Biochemist: The target is a bacterial Fe-S metabolism associated domain-containing protein.

Target sequence: MVLPEKLQALIEELSLTDEDTRAEILIELADEFEPVTADIATTPYPEENRVPGCESEVFMFARARGDGSYDFHYAIENPQGISAMAMASIIQQTLSGLPADEIKSIPVDIAYQIFGRTLSMGKGQGLMGMVSMLKSVVG

Starting minibinder sequence: RRRLNVEEHYSARQVDELLEVRDEKADRLELWRSGRLTEEPPIEEQLLILFVLRNLEPFVRARERRRQ

The two are predicted to dock like this:
Amino acid sequence: MVLPEKLQALIEELSLTDEDTRAEILIELADEFEPVTADIATTPYPEENRVPGCESEVFMFARARGDGSYDFHYAIENPQGISAMAMASIIQQTLSGLPADEIKSIPVDIAYQIFGRTLSMGKGQGLMGMVSMLKSVVG
Amino acid sequence: RRRLNVEEHYSARQVDELLEVRDEKADRLELWRSGRLTEEPPIEEQLLILFVLRNLEPFVRARERRRQ
């Protein structure tokens, strides 16, 4: 299976690291998370934008660029949702501007390749929900 | 590359909540790192603790010094 180029590069990097290095990479990605700005959405966020199954209270706002690609904006209301911040940052950095066909091809269980095998079932289901919603909203 | 501005992103209450979670979980992380636990904590727990240590404690301490 072929992943979008930037996402594939990240997955390959993570596959070559130990668990301490994986955590460091993911923390840097969480630090790069760009929260939604007021010109895109303000509280209270609409329920149709909520990612189903995500305990971190994640809301997604896709904005079409006009060329068939998208920008993705996120609000993560639970301050403890660091893994969701990392996932949102990954989506923003690796998938913005890509054709919908490339995004729809991403397997939802990519979450376990990113976060590794110690990812709990509950968090895993929420992170997979972020990928599933992403695939459902693009064109 | 832009970094999250934690002072703008988190309210004071949210910072306090995160520091309480760090305090609550620090013993488990120390036991694992010292070899007294055999099971690695879930990655999401590791990320939470490390994020707080990296991004919030220095900021909270700097804020407290400004108040003195």

Structural biologist: All structures and outcomes here are computed predictions, untested by experiment.

Biochemist: The binder's loop residue L4 rests on target P35 and shares a backbone hydrogen bond with target D31. Binder E40, in another loop, touches target E19 and T118. Any binding benefit from L4V+E40D?

Structural biologist: None, it's a predicted liability, so the starting design remains our reference. V4 touches target D31 but loses the hydrogen bond and the P35 contact. Those losses may outweigh a new salt bridge from D40 to target R117.

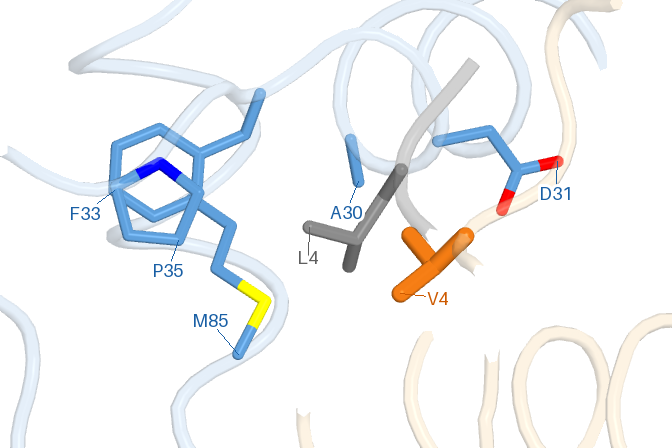
Binder L4V near target D31, P35 and M85, with the old side chain gray, the new one orange and target residues blue. Each close-up shows one of several predicted models, with close polar atoms joined by dashes; the text follows the consensus of the predictions, so the two can differ.

Biochemist: In the binder's first helix, L18 lies against target P79 and Q80. In its second, E44 hydrogen bonds to target S120, backbone included, and touches K123. Is L18Q+E44D expected to increase affinity?

Structural biologist: No, a large decrease is expected. The binder can't be placed reliably, so its new contacts are unknown. Aspartate may fall short of target S120, or glutamine may pack poorly where leucine fits.

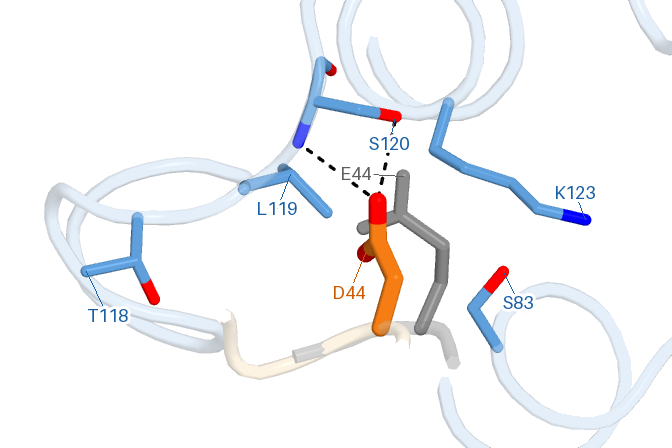
Binder E44D near target T118, S120 and K123.

Biochemist: The binder's N-terminal R1 touches target E32, and binder E40 sits near the like-charged target E19. If the binder carried R1V+E40L, would binding get stronger?

Structural biologist: No, it's predicted to weaken instead. V1 still meets target E32, and L40 meets target E19. Any relief from repulsion apparently fails to repay the cost, perhaps that of losing arginine's positive charge.

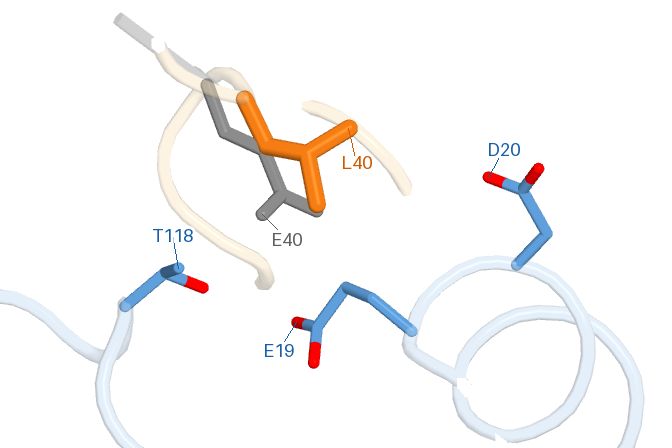
Binder E40L near target E19, D20 and T118.

Biochemist: Would E44M alone, replacing the glutamate bonded to target S120, leave binding any different from the reference?

Structural biologist: Yes, far weaker in the prediction, with no dependable bound arrangement. Methionine has length but lacks the carboxylate, which suggests that those hydrogen bonds anchor the binder's second helix.

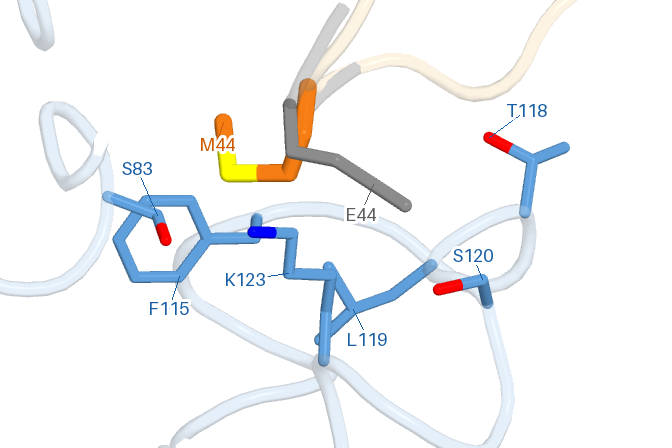
Binder E44M near target L119, S120 and K123.

Biochemist: How's binding affected by R1Y, changing only the arginine beside target E32?

Structural biologist: Negatively, as modelled. Tyrosine keeps that contact, and binder E40 gains a salt bridge to target R117, so the contacts don't explain the decline. A positive charge may simply suit this acidic stretch of the target.

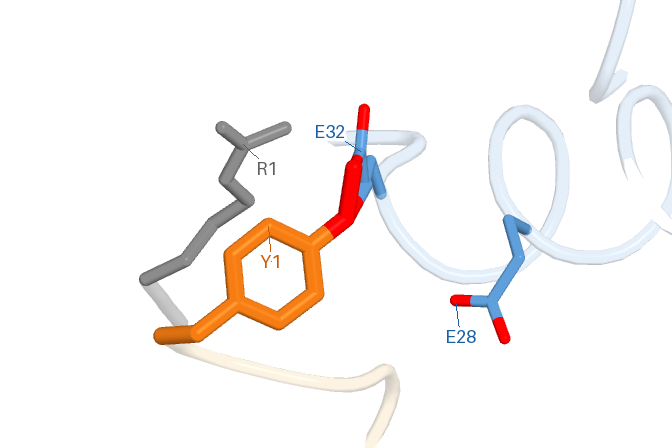
Binder R1Y near target E28 and E32, with the old binder laid onto the new pose.

Biochemist: Binder N55, in the second helix, hydrogen bonds to target D31, while binder R1 meets target E32. Should I prioritize R1N+N55D when choosing binders to make?

Structural biologist: No, deprioritize it; predicted binding falls. N1 still touches target E32, but D55 puts a negative charge beside target D31 in place of the hydrogen bond. Repulsion is plausible, though losing the arginine may also contribute.

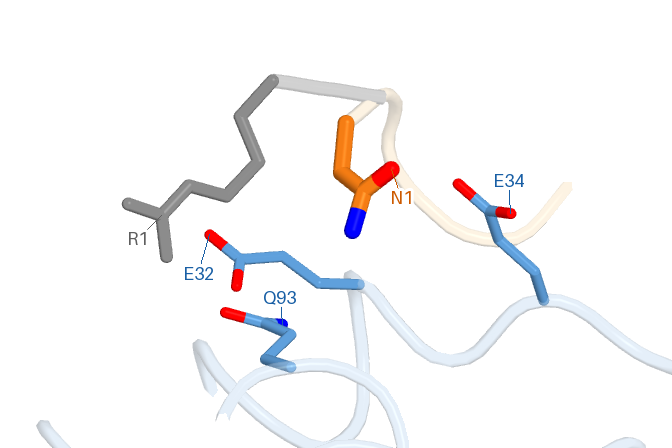
Binder R1N near target E32, E34 and Q93.

Biochemist: Binder F51, also in the second helix, nestles against target I82 and M85. Any benefit from R1Q+F51M, which again replaces the arginine next to target E32?

Structural biologist: None, the pair is a computed liability. Q1 only grazes target E28 and E32, while M51 keeps target I82 but trades M85 for I27. Binder L4 also loses its hold on target D31 and P35, so the N-terminal loop may be less well seated.

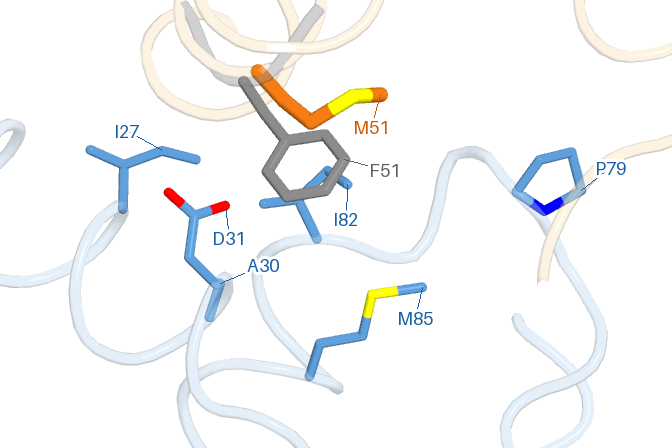
Binder F51M near target I27, I82 and M85.

Biochemist: The reference is still the starting design, with L4 against target D31 and P35. Is L4F expected to increase affinity?

Structural biologist: Yes, an increase is expected, and this variant becomes the reference. F4 lies against target D31 and reaches M85. The larger ring probably adds enough hydrophobic packing to offset losses elsewhere, including binder R3's salt bridge to target D31 and binder R1's contact with target E32.

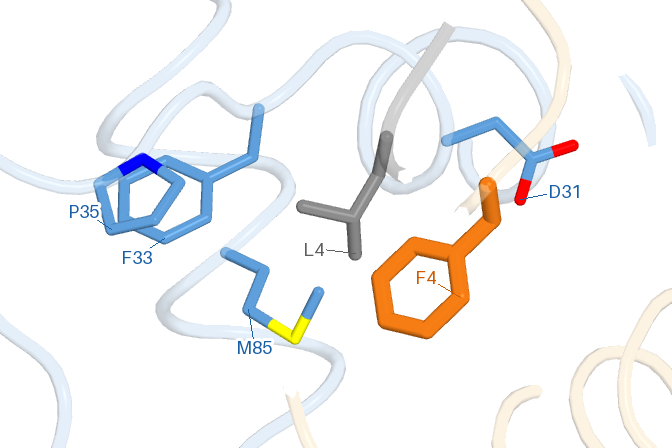
Binder L4F near target D31, F33, P35 and M85.

Biochemist: The binder's loop residues N5 and E8 have no lasting contact with the target. How's binding affected by N5D+E8R?

Structural biologist: Positively, in the prediction, so both join L4F in the reference. R8 now reaches target P35, while D5 stays uninvolved. Arginine plausibly suits the acidic neighborhood of target E34 better than glutamate does, but this variant doesn't separate the two substitutions.

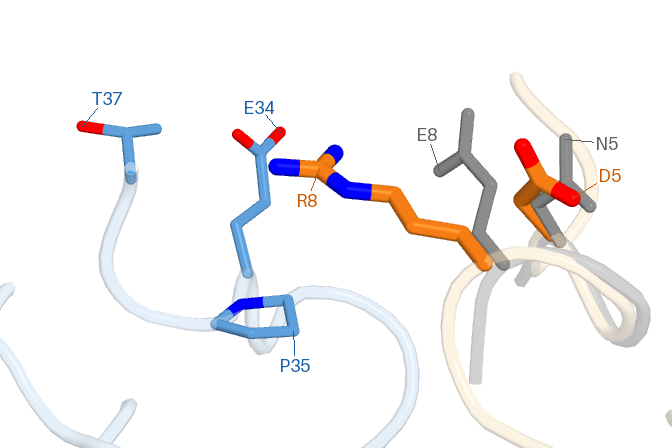
Binder N5D+E8R with target E34, P35 and T37.

Biochemist: Binder loop residue Y10 hydrogen bonds to the backbone of target P79, and binder L18 touches target P79 and Q80. In the binder's second helix, Q46 skims target E19, D20 and A23, while R54 touches target I27 and forms salt bridges with E28 and D31. Should I prioritize Y10M+L18K+Q46F+R54Q?

Structural biologist: No, predicted binding falls sharply, and the placement is too uncertain to read contacts from. Removing a hydroxyl and a salt-bridging charge while putting lysine at a packing site could all hurt, but I can't apportion the blame.

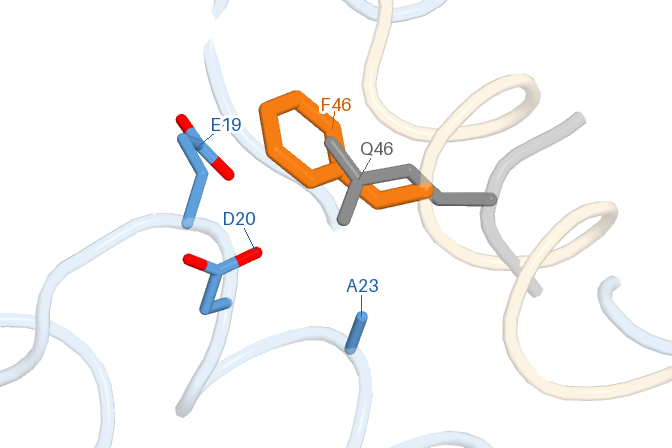
Binder Q46F near target E19, D20 and A23.

Biochemist: In the binder's loops, R8 touches target P35 and P42 touches target S120. Its first-helix L29 has no stable target partner, and its second-helix L50 covers target A23 and I27. Any benefit from R8E+L29Y+P42S+L50Q?

Structural biologist: None, it's a predicted liability. Binder E8 and Y29 make no persistent contact, S42 just brushes target T118, and Q50 retains only target I27. Reversing the loop charge and placing a polar group on a hydrophobic patch are both reasonable suspects.

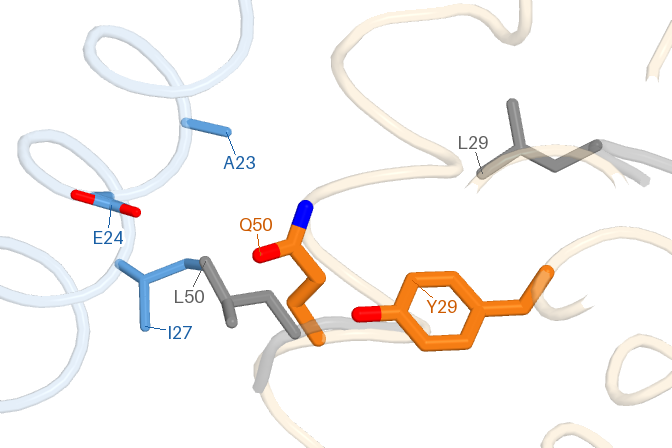
Binder L29Y+L50Q with target A23, E24 and I27.

Biochemist: Binder H9, in the N-terminal loop, sits against target F33 and P35. Is H9F expected to increase affinity?

Structural biologist: No, a decrease is expected. F9 keeps both partners and adds target M85, but contacts shift elsewhere: binder L50 leaves target A23, and binder E40 approaches the like-charged target E19. The new ring may nudge the whole binder into a poorer fit.

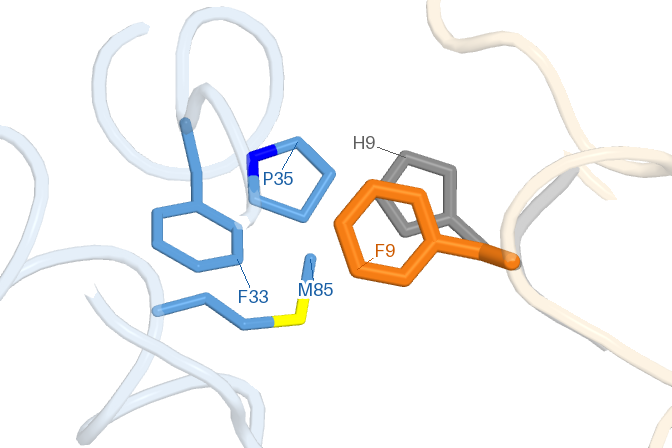
Binder H9F near target F33, P35 and M85.

Biochemist: Binder L31 in the first helix, and L53, F59 and V60 in the second, make no consistent target contact. With L31A+L53N+F59Y+V60A, would binding get stronger?

Structural biologist: Yes, it's predicted to strengthen, and all four enter the reference. The new residues don't engage the target either, but binder H9 gains a hydrogen bond to the backbone of target F33, and binder F51 reaches target A30. The effect seems indirect, perhaps through how the helices settle, and no single substitution can be credited.

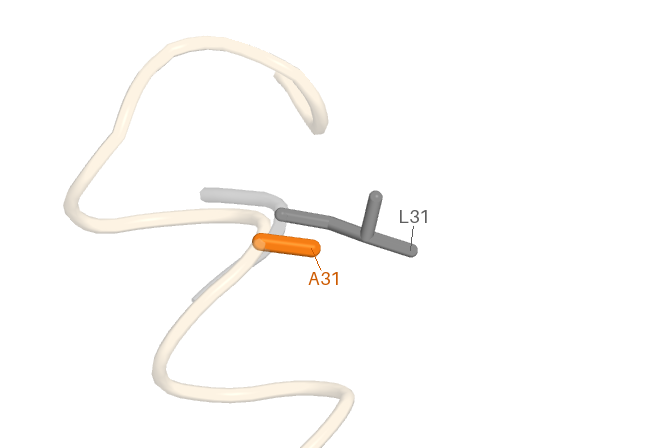
Binder L31A, with no target residue close enough to draw.

Biochemist: Binder loop residue R2 touches target E32 and hydrogen bonds to its backbone. Would R2N leave binding any different from the reference?

Structural biologist: No, essentially no different as computed, so the reference keeps arginine. N2 lets go of the target, while binder R8 gains packing against target E34. The lost bond may be dispensable or compensated.

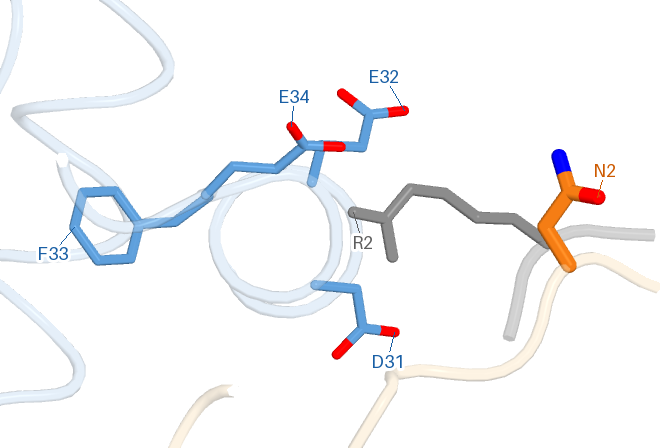
Binder R2N near target D31, E32, F33 and E34.

Biochemist: Binder F4 contacts target D31 and M85, and binder E44 holds target S120 by both side chain and backbone. How's binding affected by F4Y+E44Q?

Structural biologist: Negatively, according to the prediction. Y4 loses target M85. Q44 still bonds to target S120 and touches K123, but loses the bond to the backbone. Binder H9 and Y10 also lose their hydrogen bonds to the target backbone. Either the added hydroxyl or the missing carboxylate could be responsible.

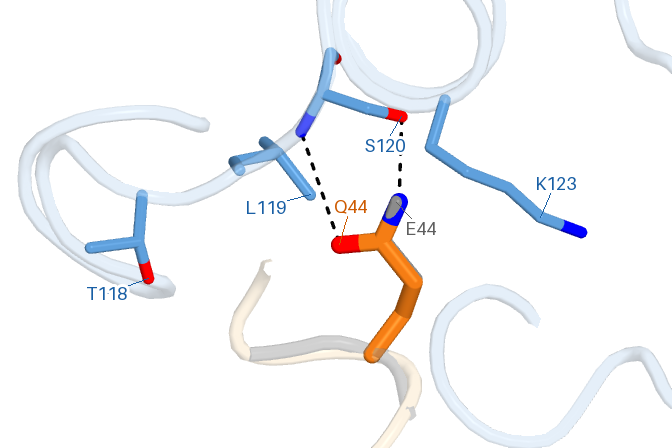
Binder E44Q near target T118, L119, S120 and K123.

Biochemist: In this reference, binder E40 forms a salt bridge with target R117 and touches T118. Should I prioritize E40W?

Structural biologist: No, deprioritize it; modelled binding falls. W40 leans on target E19 instead, and binder P42 slips off target S120. Losing the salt bridge may matter, although the earlier aspartate variant makes one and still fares worse, with L4V alongside.

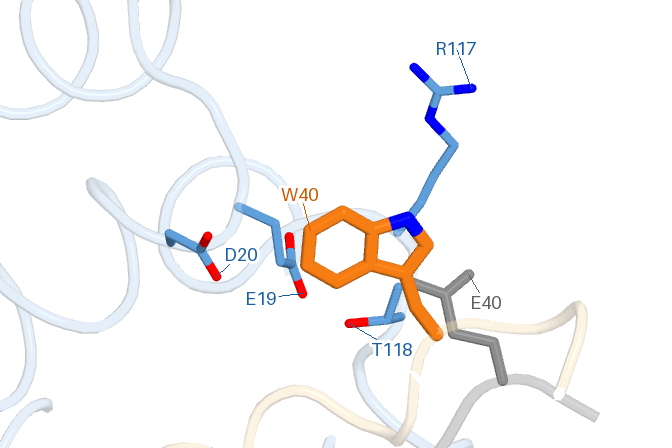
Binder E40W near target E19, D20, R117 and T118.

Biochemist: Binder R8 now forms a salt bridge with target E34, while binder Y10 rests on target P79 and bonds to its backbone. Any benefit from R8F+Y10I?

Structural biologist: None, it's a large predicted liability. F8 finds no stable partner, and I10 touches target P79 without the hydrogen bond. Between them, binder H9 loses target F33 and P35, suggesting that the two polar interactions help hold this loop in place.

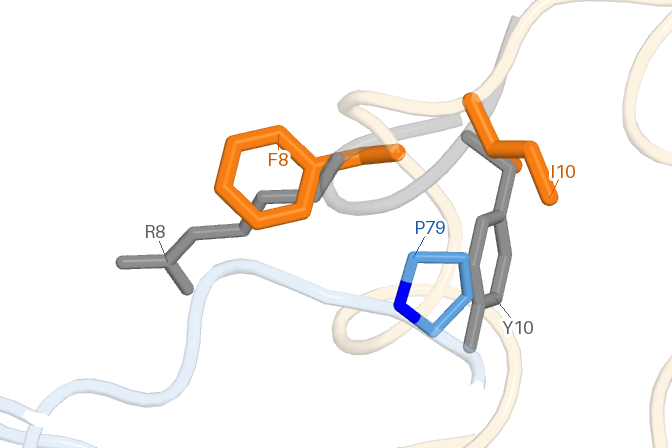
Binder R8F+Y10I with target P79, the old binder laid onto the new pose.

Biochemist: Which design comes out best overall?

Structural biologist: The one carrying L4F+N5D+E8R+L31A+L53N+F59Y+V60A. It's predicted to bind far better than the start, with a confidently modelled interface.

Final sequence: RRRFDVERHYSARQVDELLEVRDEKADRLEAWRSGRLTEEPPIEEQLLILFVNRNLEPYARARERRRQ

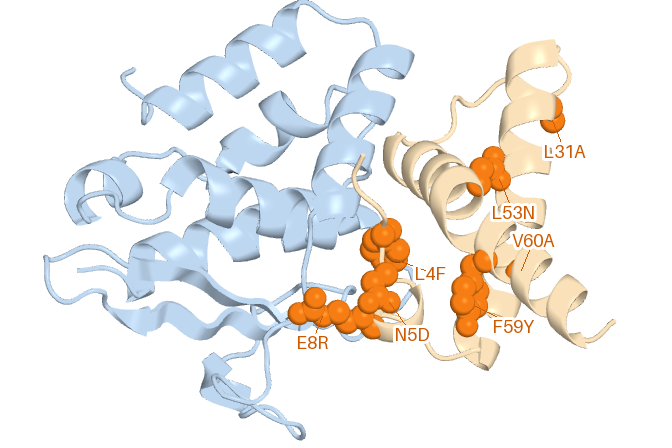
The whole final complex, with the target pale blue, the binder pale orange and side chains that differ from the start as orange spheres.

Biochemist: So what does this target want from a binder?

Structural biologist: The predictions favor a hydrophobic helix face with polar anchors at either end. Binder I43, L47, L50 and F51 cover a patch including target A23, I27, I82, M85 and F115, though I43 and L47 are never varied. At one end, keep glutamate at binder position 44 for target S120, and at 40 near target R117. At the other, binder R54 and N55 complement target D31.

In the binder's N-terminal loop, the predictions favor phenylalanine at 4 to reach target M85, arginine at 1 and 8 by the acidic surface, and histidine at 9 and tyrosine at 10 to bond with the target backbone. Binder L18 against target P79 and Q80 is worth keeping, as are the smaller or more polar residues at binder positions 31, 53, 59 and 60. Like several of these preferences, those rest on combined substitutions.

Avoid putting negative charge beside target D31 or E34, and avoid trading the binder's hydrogen bonds and salt bridges for hydrophobic bulk, above all at position 44.